The surface that the binder covered on its target, a PCRF domain-containing protein from Sphingomonadales, was mostly helical: a leucine-rich strip bordered by charged side chains, with a short loop alongside. The binder, a 78-residue minibinder, laid its second and third helices against it. All structures and binding outcomes described here were predictions, with no experimental measurements behind them.

Target sequence: MTNQATTTRRSKWNSALATYTDLSQKLAQAQGPEAEALERAVAAQQDELLDLSSPTLAAVRIKLEVLWEAELDGFDQASEEKRLILEDLSDLGAELGELLV

Starting binder: SEDETFEELMDFLEELAEKGNEKIAIFLKKFKKLMKALIDLIEDDEEDEDAIEIFQALPYQFYDKFKEIKEKIKAKQS

Co-folded model of the target and the binder:
């Protein structure tokens, strides 16, 4: 049974993620002073996302992707370990879903 | 319905795996692998407090789902 607190957490998370996505897309197209302002806005929104309670395992995975963004394309062992953790987390979420069907 | 601990829910799932529930056995193997990988990462990366905080929240995400699994299984036994 979904209760009001769970619905509110999901709504807060979805809204914050949409804002983060929008700001990130704008930053990708921006230059000069606008890009500098958007960089600060993206950083602030990242902090907001990380501070919110995660409503789902998918939100936890997204938080790690956001936190590790600069590292996930690296060639070193730590980058590989982080990518493997994200893959294992996604796989485990799928397995968990199968158990609940 | 009770104040079950995460360890009590894990014991329930472990017992099901020992009694032959293959799906739960496979899931628990993957779960333990992930938890070990996260622990090893935390031990190697002392500076990442945000990652540690996210990792510390993971048991709560699994707790809710493990509780749902237990309730589903108990409903079938009733």
């Amino acid at each position: 049974m979904t209760n009001q607190a769970t619905t509110t957490r999901r709504s807060k998370w979805n809204s914050a993620l949409a804002t983060y996505t929008d700001l990130s897309q704008k930053l990708a197209q921006a230059q000069g002073p606008e890009a500098e302002a958007l960089e600060r806005a993206v950083a602030a929104q990242q902090d907001e996302l990380l501070d919110l309670s995660s409503p789902t395992l998918a939100a936890v995975r997204i938080k790690l992707e956001v936190l590790w963004e600069a590292e996930l394309d690296g060639f070193d062992q730590a980058s590989e370990e982080k990518r493997l953790i994200l893959e294992d987390l996604s796989d485990l979420g799928a397995e968990l879903g199968e158990l609940l069907v | 319905s009770e104040d079950e601990t995460f360890e009590e829910l894990m014991d329930f799932l472990e017992e099901l795996a020992e009694k032959g529930n293959e799906k739960i056995a496979i899931f628990l193997k993957k779960f333990k692998k992930l938890m070990k990988a996260l622990i090893d990462l935390i031990e190697d990366d002392e500076e990442d407090e945000d990652a540690i905080e996210i990792f510390q929240a993971l048991p709560y995400q699994f707790y809710d789902k493990f509780k749902e699994i237990k309730e589903k299984i108990k409903a079938k036994q009733s």

Each variant was made from, and compared with, the best design up to that point, called the template.

For the Tyr60→Arg variant, binding was expected to be stronger than the starting design's. Neither side chain made steady contact with the target from this site on helix 3. Binder Ile54 gained packing against target Val60, but the contacts offered no direct explanation. This variant became the template.

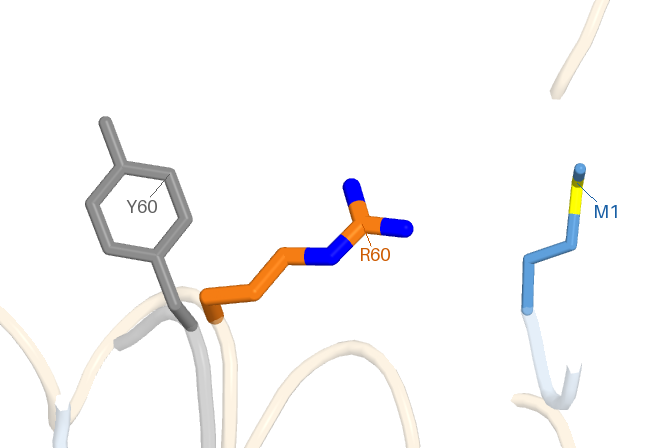
Tyr60→Arg is shown with target Met1, with the old side chain in gray, the new one in orange and the target residue in blue. Here and below, any dashes link polar atoms that lie close in one sampled model; the description keeps to bonds found in a majority of the models.

As a variant of that template, Gln61→Leu was predicted to be a stronger binder. On helix 3, the glutamine had hydrogen-bonded to the backbone of target Ser54 and rested against target Thr56 and Leu57. Leucine gave up the bond but kept the packing, suggesting that a nonpolar side chain suited this spot better than an amide, which is costly to remove from water. The change was carried forward.

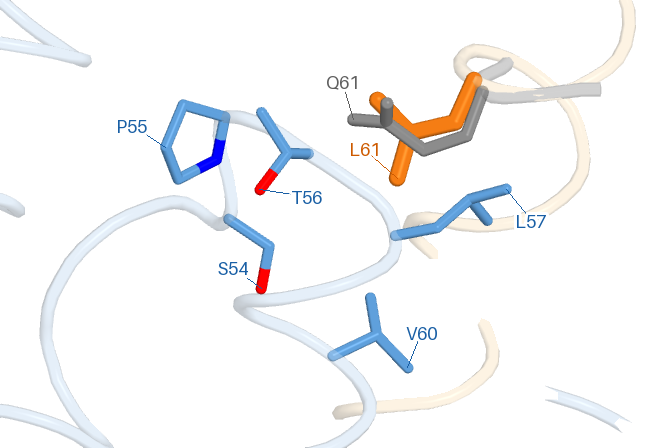
Gln61→Leu is shown with target Ser54, Thr56 and Leu57.

The binder was next changed by Ala37→Leu, with no net effect on computed binding. From helix 2, alanine had touched target Ile85, and leucine reached target Leu84 as well. Binder Lys30 and Leu34 also gained contacts, while binder Phe31 lost target Leu92. The extra bulk apparently rearranged the packing without improving it, and alanine was retained.

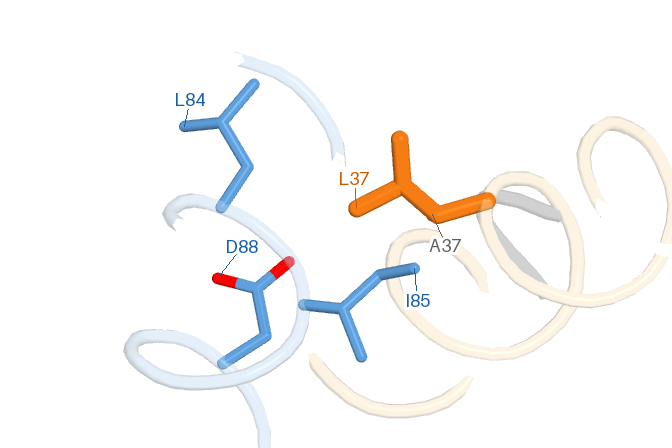
Ala37→Leu is shown with target Leu84, Ile85 and Asp88.

The binder with Leu41→Lys was a predicted hit comparable to the template. Leucine, late in helix 2, had lain against target Trp68, Lys82 and Ile85. Lysine kept only Ile85 of these but formed a salt bridge with target Glu81. The charge pair may have offset the lost packing, and the template stood.

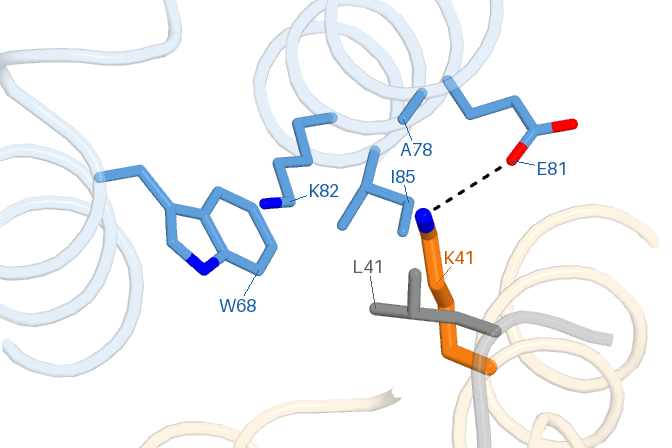
Leu41→Lys is shown with target Trp68, Glu81, Lys82 and Ile85.

Leu38→Gln probably made no difference to binding, according to the prediction, and was not kept. The helix 2 leucine had packed against target Ile85, which glutamine only grazed. Binder Phe55 picked up contact with that same isoleucine, perhaps making up for the loss.

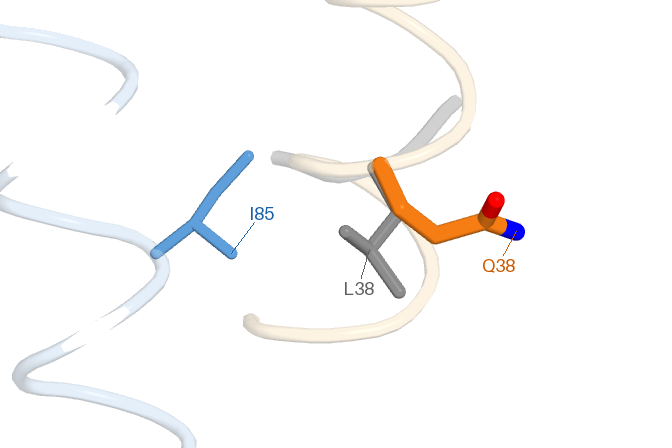
Leu38→Gln is shown with target Ile85.

For the Ile54→Leu variant, binding was expected to be far weaker than the template's. From helix 3, isoleucine had fitted against target Val60, Lys63, Leu64 and Leu67. Leucine lost Leu67, and binder Leu34, Leu41 and Phe55 lost contacts too. The two side chains are isomers that branch at different carbons, so shape seemed to matter here beyond hydrophobicity alone. Isoleucine stayed.

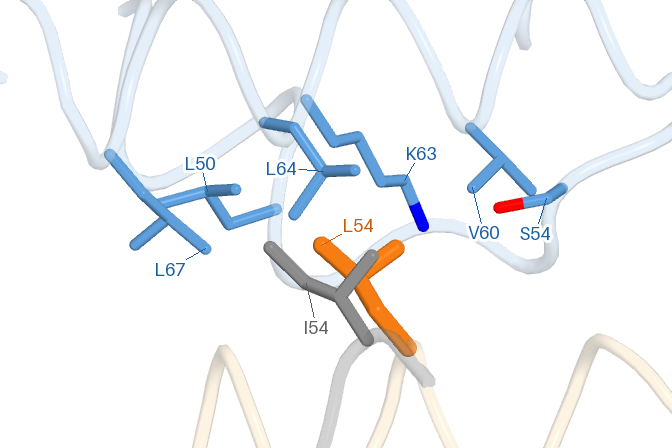
Ile54→Leu is shown with target Val60, Lys63, Leu64 and Leu67.

As a variant of the template, Leu34→Ile was a weaker predicted binder and was dropped. Both residues touched target Asp88 and Leu89 from helix 2, so the contacts did not explain the decline. Branching next to the backbone may have suited this helical site less well.

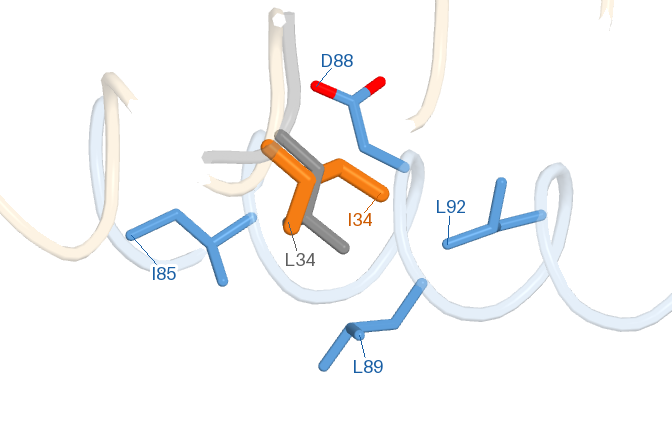
Leu34→Ile is shown with target Asp88 and Leu89.

The binder was then changed by Ile54→His, and modelled binding was impaired. Histidine kept target Lys63 and Leu67 and reached target Leu50, but lost target Val60 and Leu64. A flat, polar ring presumably matched this largely nonpolar patch less well than isoleucine, although the penalty was smaller than with leucine. The template was unchanged.

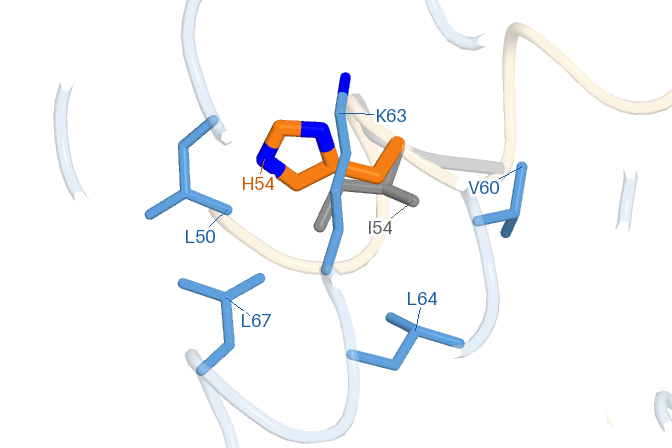
Ile54→His is shown with target Leu50, Val60, Lys63, Leu64 and Leu67.

The binder with both Ala51→Leu and Ala57→Asp was a stronger predicted hit than the template. Early in helix 3, the new leucine leaned on target Leu67, whereas alanine had met target Trp68. Further along, binder Ala57 had only brushed target Ser54 and Val60. Aspartate hydrogen-bonded to the backbone and side chain of that serine and formed a salt bridge with target Lys63. These polar partners offered a plausible reason for the gain, but neither change was tried alone, so neither could take the credit. Both entered the template.

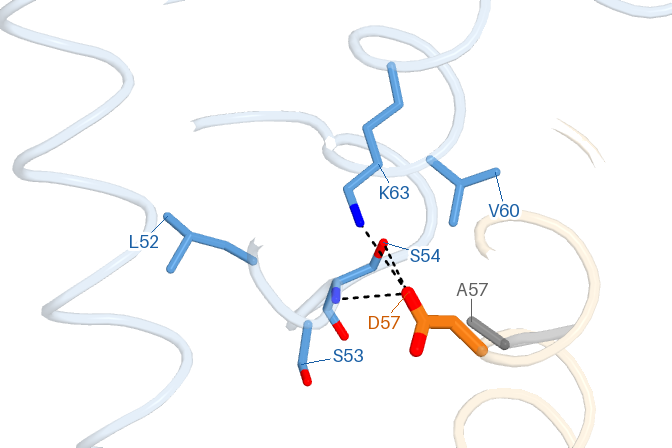
Ala57→Asp is shown with target Ser54, Val60 and Lys63.

Glu53→Arg probably left binding as it was, by the computed comparison. The helix 3 glutamate had sat near the like-charged target Asp51. Arginine formed salt bridges with target Asp47 and Asp51 and touched target Leu50, while binder Phe62 lost target Leu96. Exposed charge pairs compete with water, which may explain why better charge matching brought no gain. The change was not adopted.

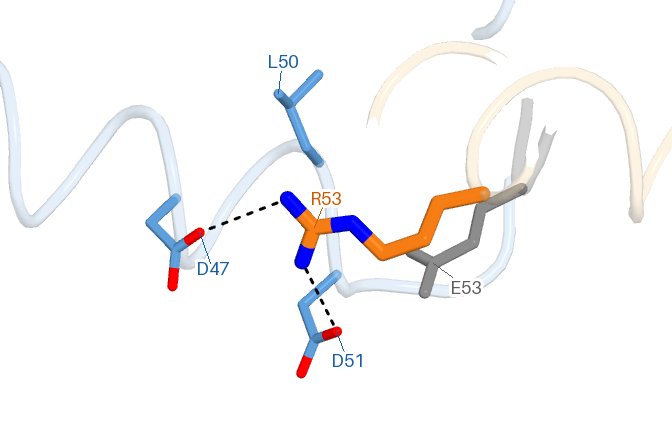
Glu53→Arg is shown with target Asp47, Leu50 and Asp51.

For the Ile26→Lys variant, binding was expected to be on par with the template's. Isoleucine on helix 2 had scarcely reached target Glu95, whereas lysine lay against it and formed a salt bridge. However, binder Lys30 lost its bridge to target Asp91, so one charge pair seemed to replace another. The template kept isoleucine.

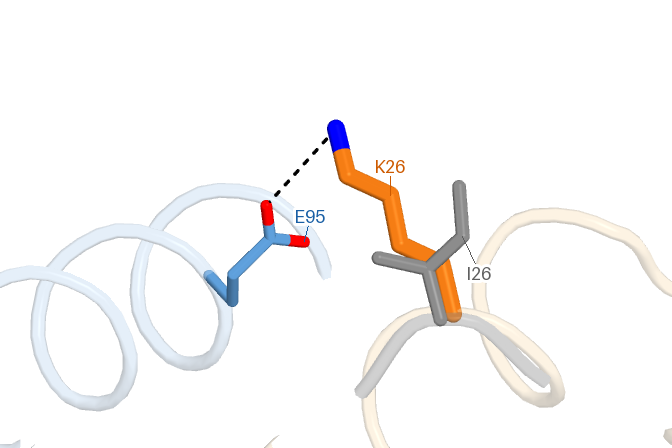
Ile26→Lys is shown with target Glu95.

As a variant of the template, Asp48→Asn was predicted to be an equally effective binder. This loop residue only skimmed target Leu67 in either form, suggesting that its charge mattered little. Aspartate remained.

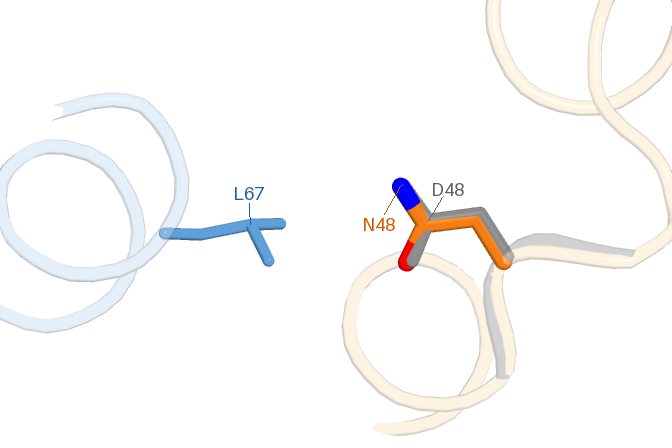
Asp48→Asn is shown with target Leu67.

The binder was changed by Lys30→Leu together with Glu53→Arg, and no net effect on predicted binding followed. On helix 2, leucine touched target Asp91 and Glu95 but could not retain lysine's salt bridges to them. Arginine again paired with target Asp47 and Asp51. Since the arginine alone had been neutral, the lysine's bridges appeared dispensable, at least in this pairing. Neither change was kept.

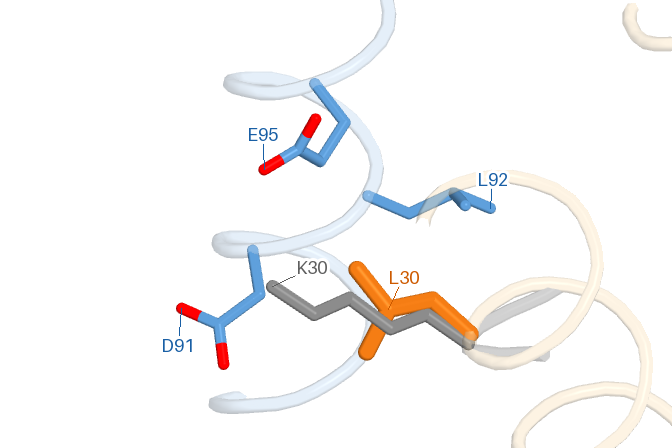
Lys30→Leu is shown with target Asp91, Leu92 and Glu95.

The binder with Glu68→Ile was computed to be a hit comparable to the template. Late in helix 3, glutamate had made only glancing contact with target Met1 and Leu100. Isoleucine settled against Leu100, as did binder Lys65, but more packing at this edge apparently added little. The template stood.

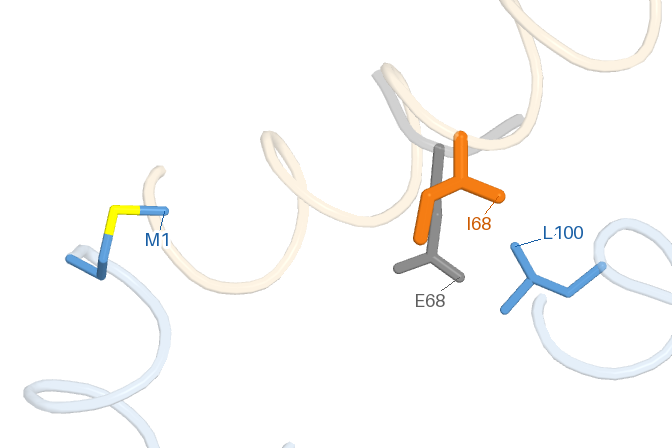
Glu68→Ile is shown with target Met1 and Leu100.

Ile69→Met combined with Lys72→Trp probably impaired binding, as modelled. Near the end of helix 3, methionine kept isoleucine's contact with target Leu99 but lost target Leu100. Tryptophan still touched Leu100 but lacked lysine's hydrogen bond to its backbone. Binder Leu61 and Phe62 also lost packing against target Leu57 and Leu96, respectively. Either change could have been responsible, and both were discarded.

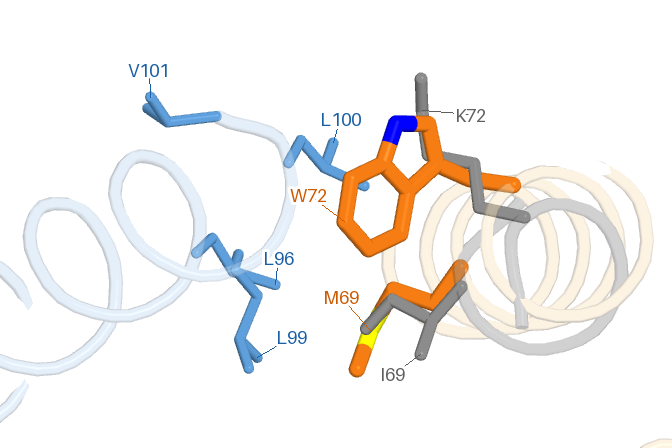
Ile69→Met and Lys72→Trp are shown with target Leu96, Leu99, Leu100 and Val101.

For the variant with Asp45→Glu and Leu61→Val, binding was expected to match the template's. The loop aspartate had lacked a steady partner; the longer glutamate bridged to target Lys82 but also approached the like-charged target Glu71. Valine kept leucine's contacts with target Thr56 and Leu57 and lost one with target Pro55. The effects may have been small or may have cancelled, and neither change went forward.

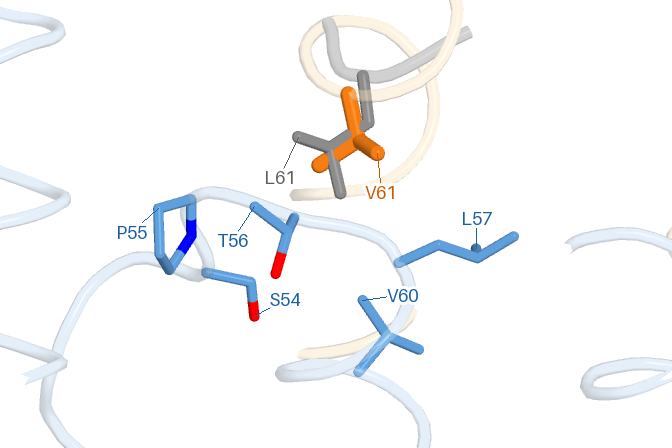
Leu61→Val is shown with target Pro55, Thr56 and Leu57.

Asp48→Ser probably made no difference to binding, the prediction indicated, and was not retained. Serine lost even the aspartate's faint contact with target Leu67. Like the asparagine variant, it suggested that this loop side chain contributed little.

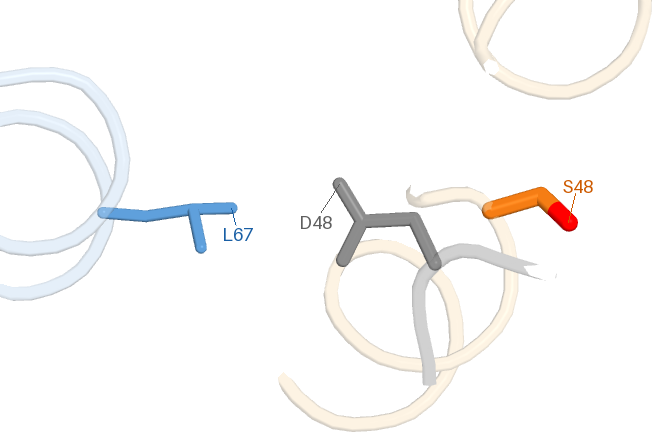
Asp48→Ser is shown with target Leu67.

The binder was changed by Leu34→Phe and Leu38→Tyr, with no net effect on computed binding. On helix 2, phenylalanine kept target Leu89 and spread onto target Ile85, Asp88 and Leu92, while tyrosine traded leucine's contact with Ile85 for target Leu64. Binder Phe62 lost target Leu96. The rings were accommodated, perhaps at the cost of packing elsewhere, and the template stayed as it was.

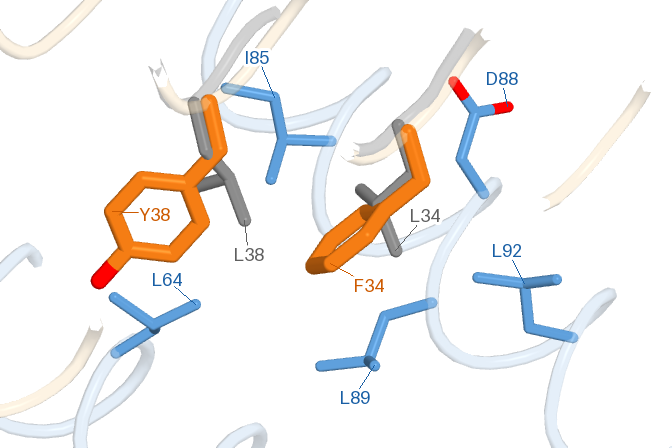
Leu34→Phe and Leu38→Tyr are shown with target Leu64, Ile85, Asp88, Leu89 and Leu92.

The best design overall thus carried Ala51→Leu, Ala57→Asp, Tyr60→Arg and Gln61→Leu. It was predicted to bind far better than the start, and its interface was modelled with confidence. In that complex, binder Arg60 hydrogen-bonded to the backbone of target Ser54 and lay against the like-charged target Arg9, contacts not seen when it was introduced.

Final binder: SEDETFEELMDFLEELAEKGNEKIAIFLKKFKKLMKALIDLIEDDEEDEDLIEIFQDLPRLFYDKFKEIKEKIKAKQS

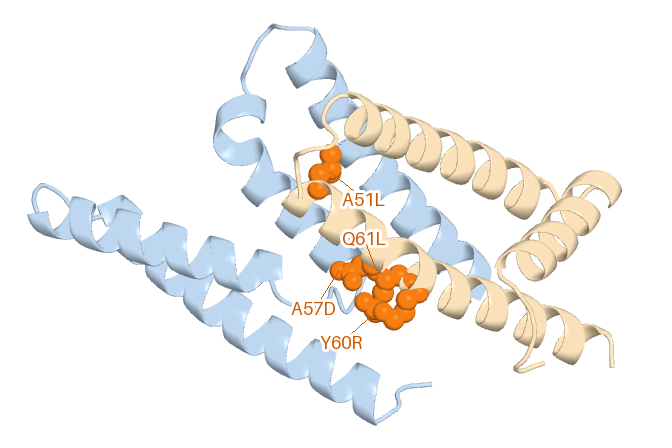
The whole final complex is shown with the target in pale blue, the binder in pale orange and the side chains that differ from the start as orange spheres.

Taken together, the predictions favored a nonpolar binder face over the target's leucine-rich helices. It was carried by binder Ile24, Phe27, Phe31, Leu34 and Leu41 on helix 2 and by Ile54, Leu58, Phe62 and Ile69 on helix 3, although several of these were never varied. Around the target loop, they favored a nonpolar residue such as leucine at binder position 61 and arginine over tyrosine at 60. They also favored aspartate at 57, facing target Ser54 and Lys63, in combination with leucine at 51.

The binder changes to avoid, on these predictions, were leucine or histidine in place of Ile54, isoleucine in place of Leu34, and methionine with tryptophan in place of Ile69 and Lys72. Added salt bridges at binder positions 26, 41 and 53 and extra packing at 37 and 68 brought no expected benefit. What the modelled target favored was a closely fitted hydrophobic face, with isoleucine at binder position 54 and suitable polar partners beside the target loop.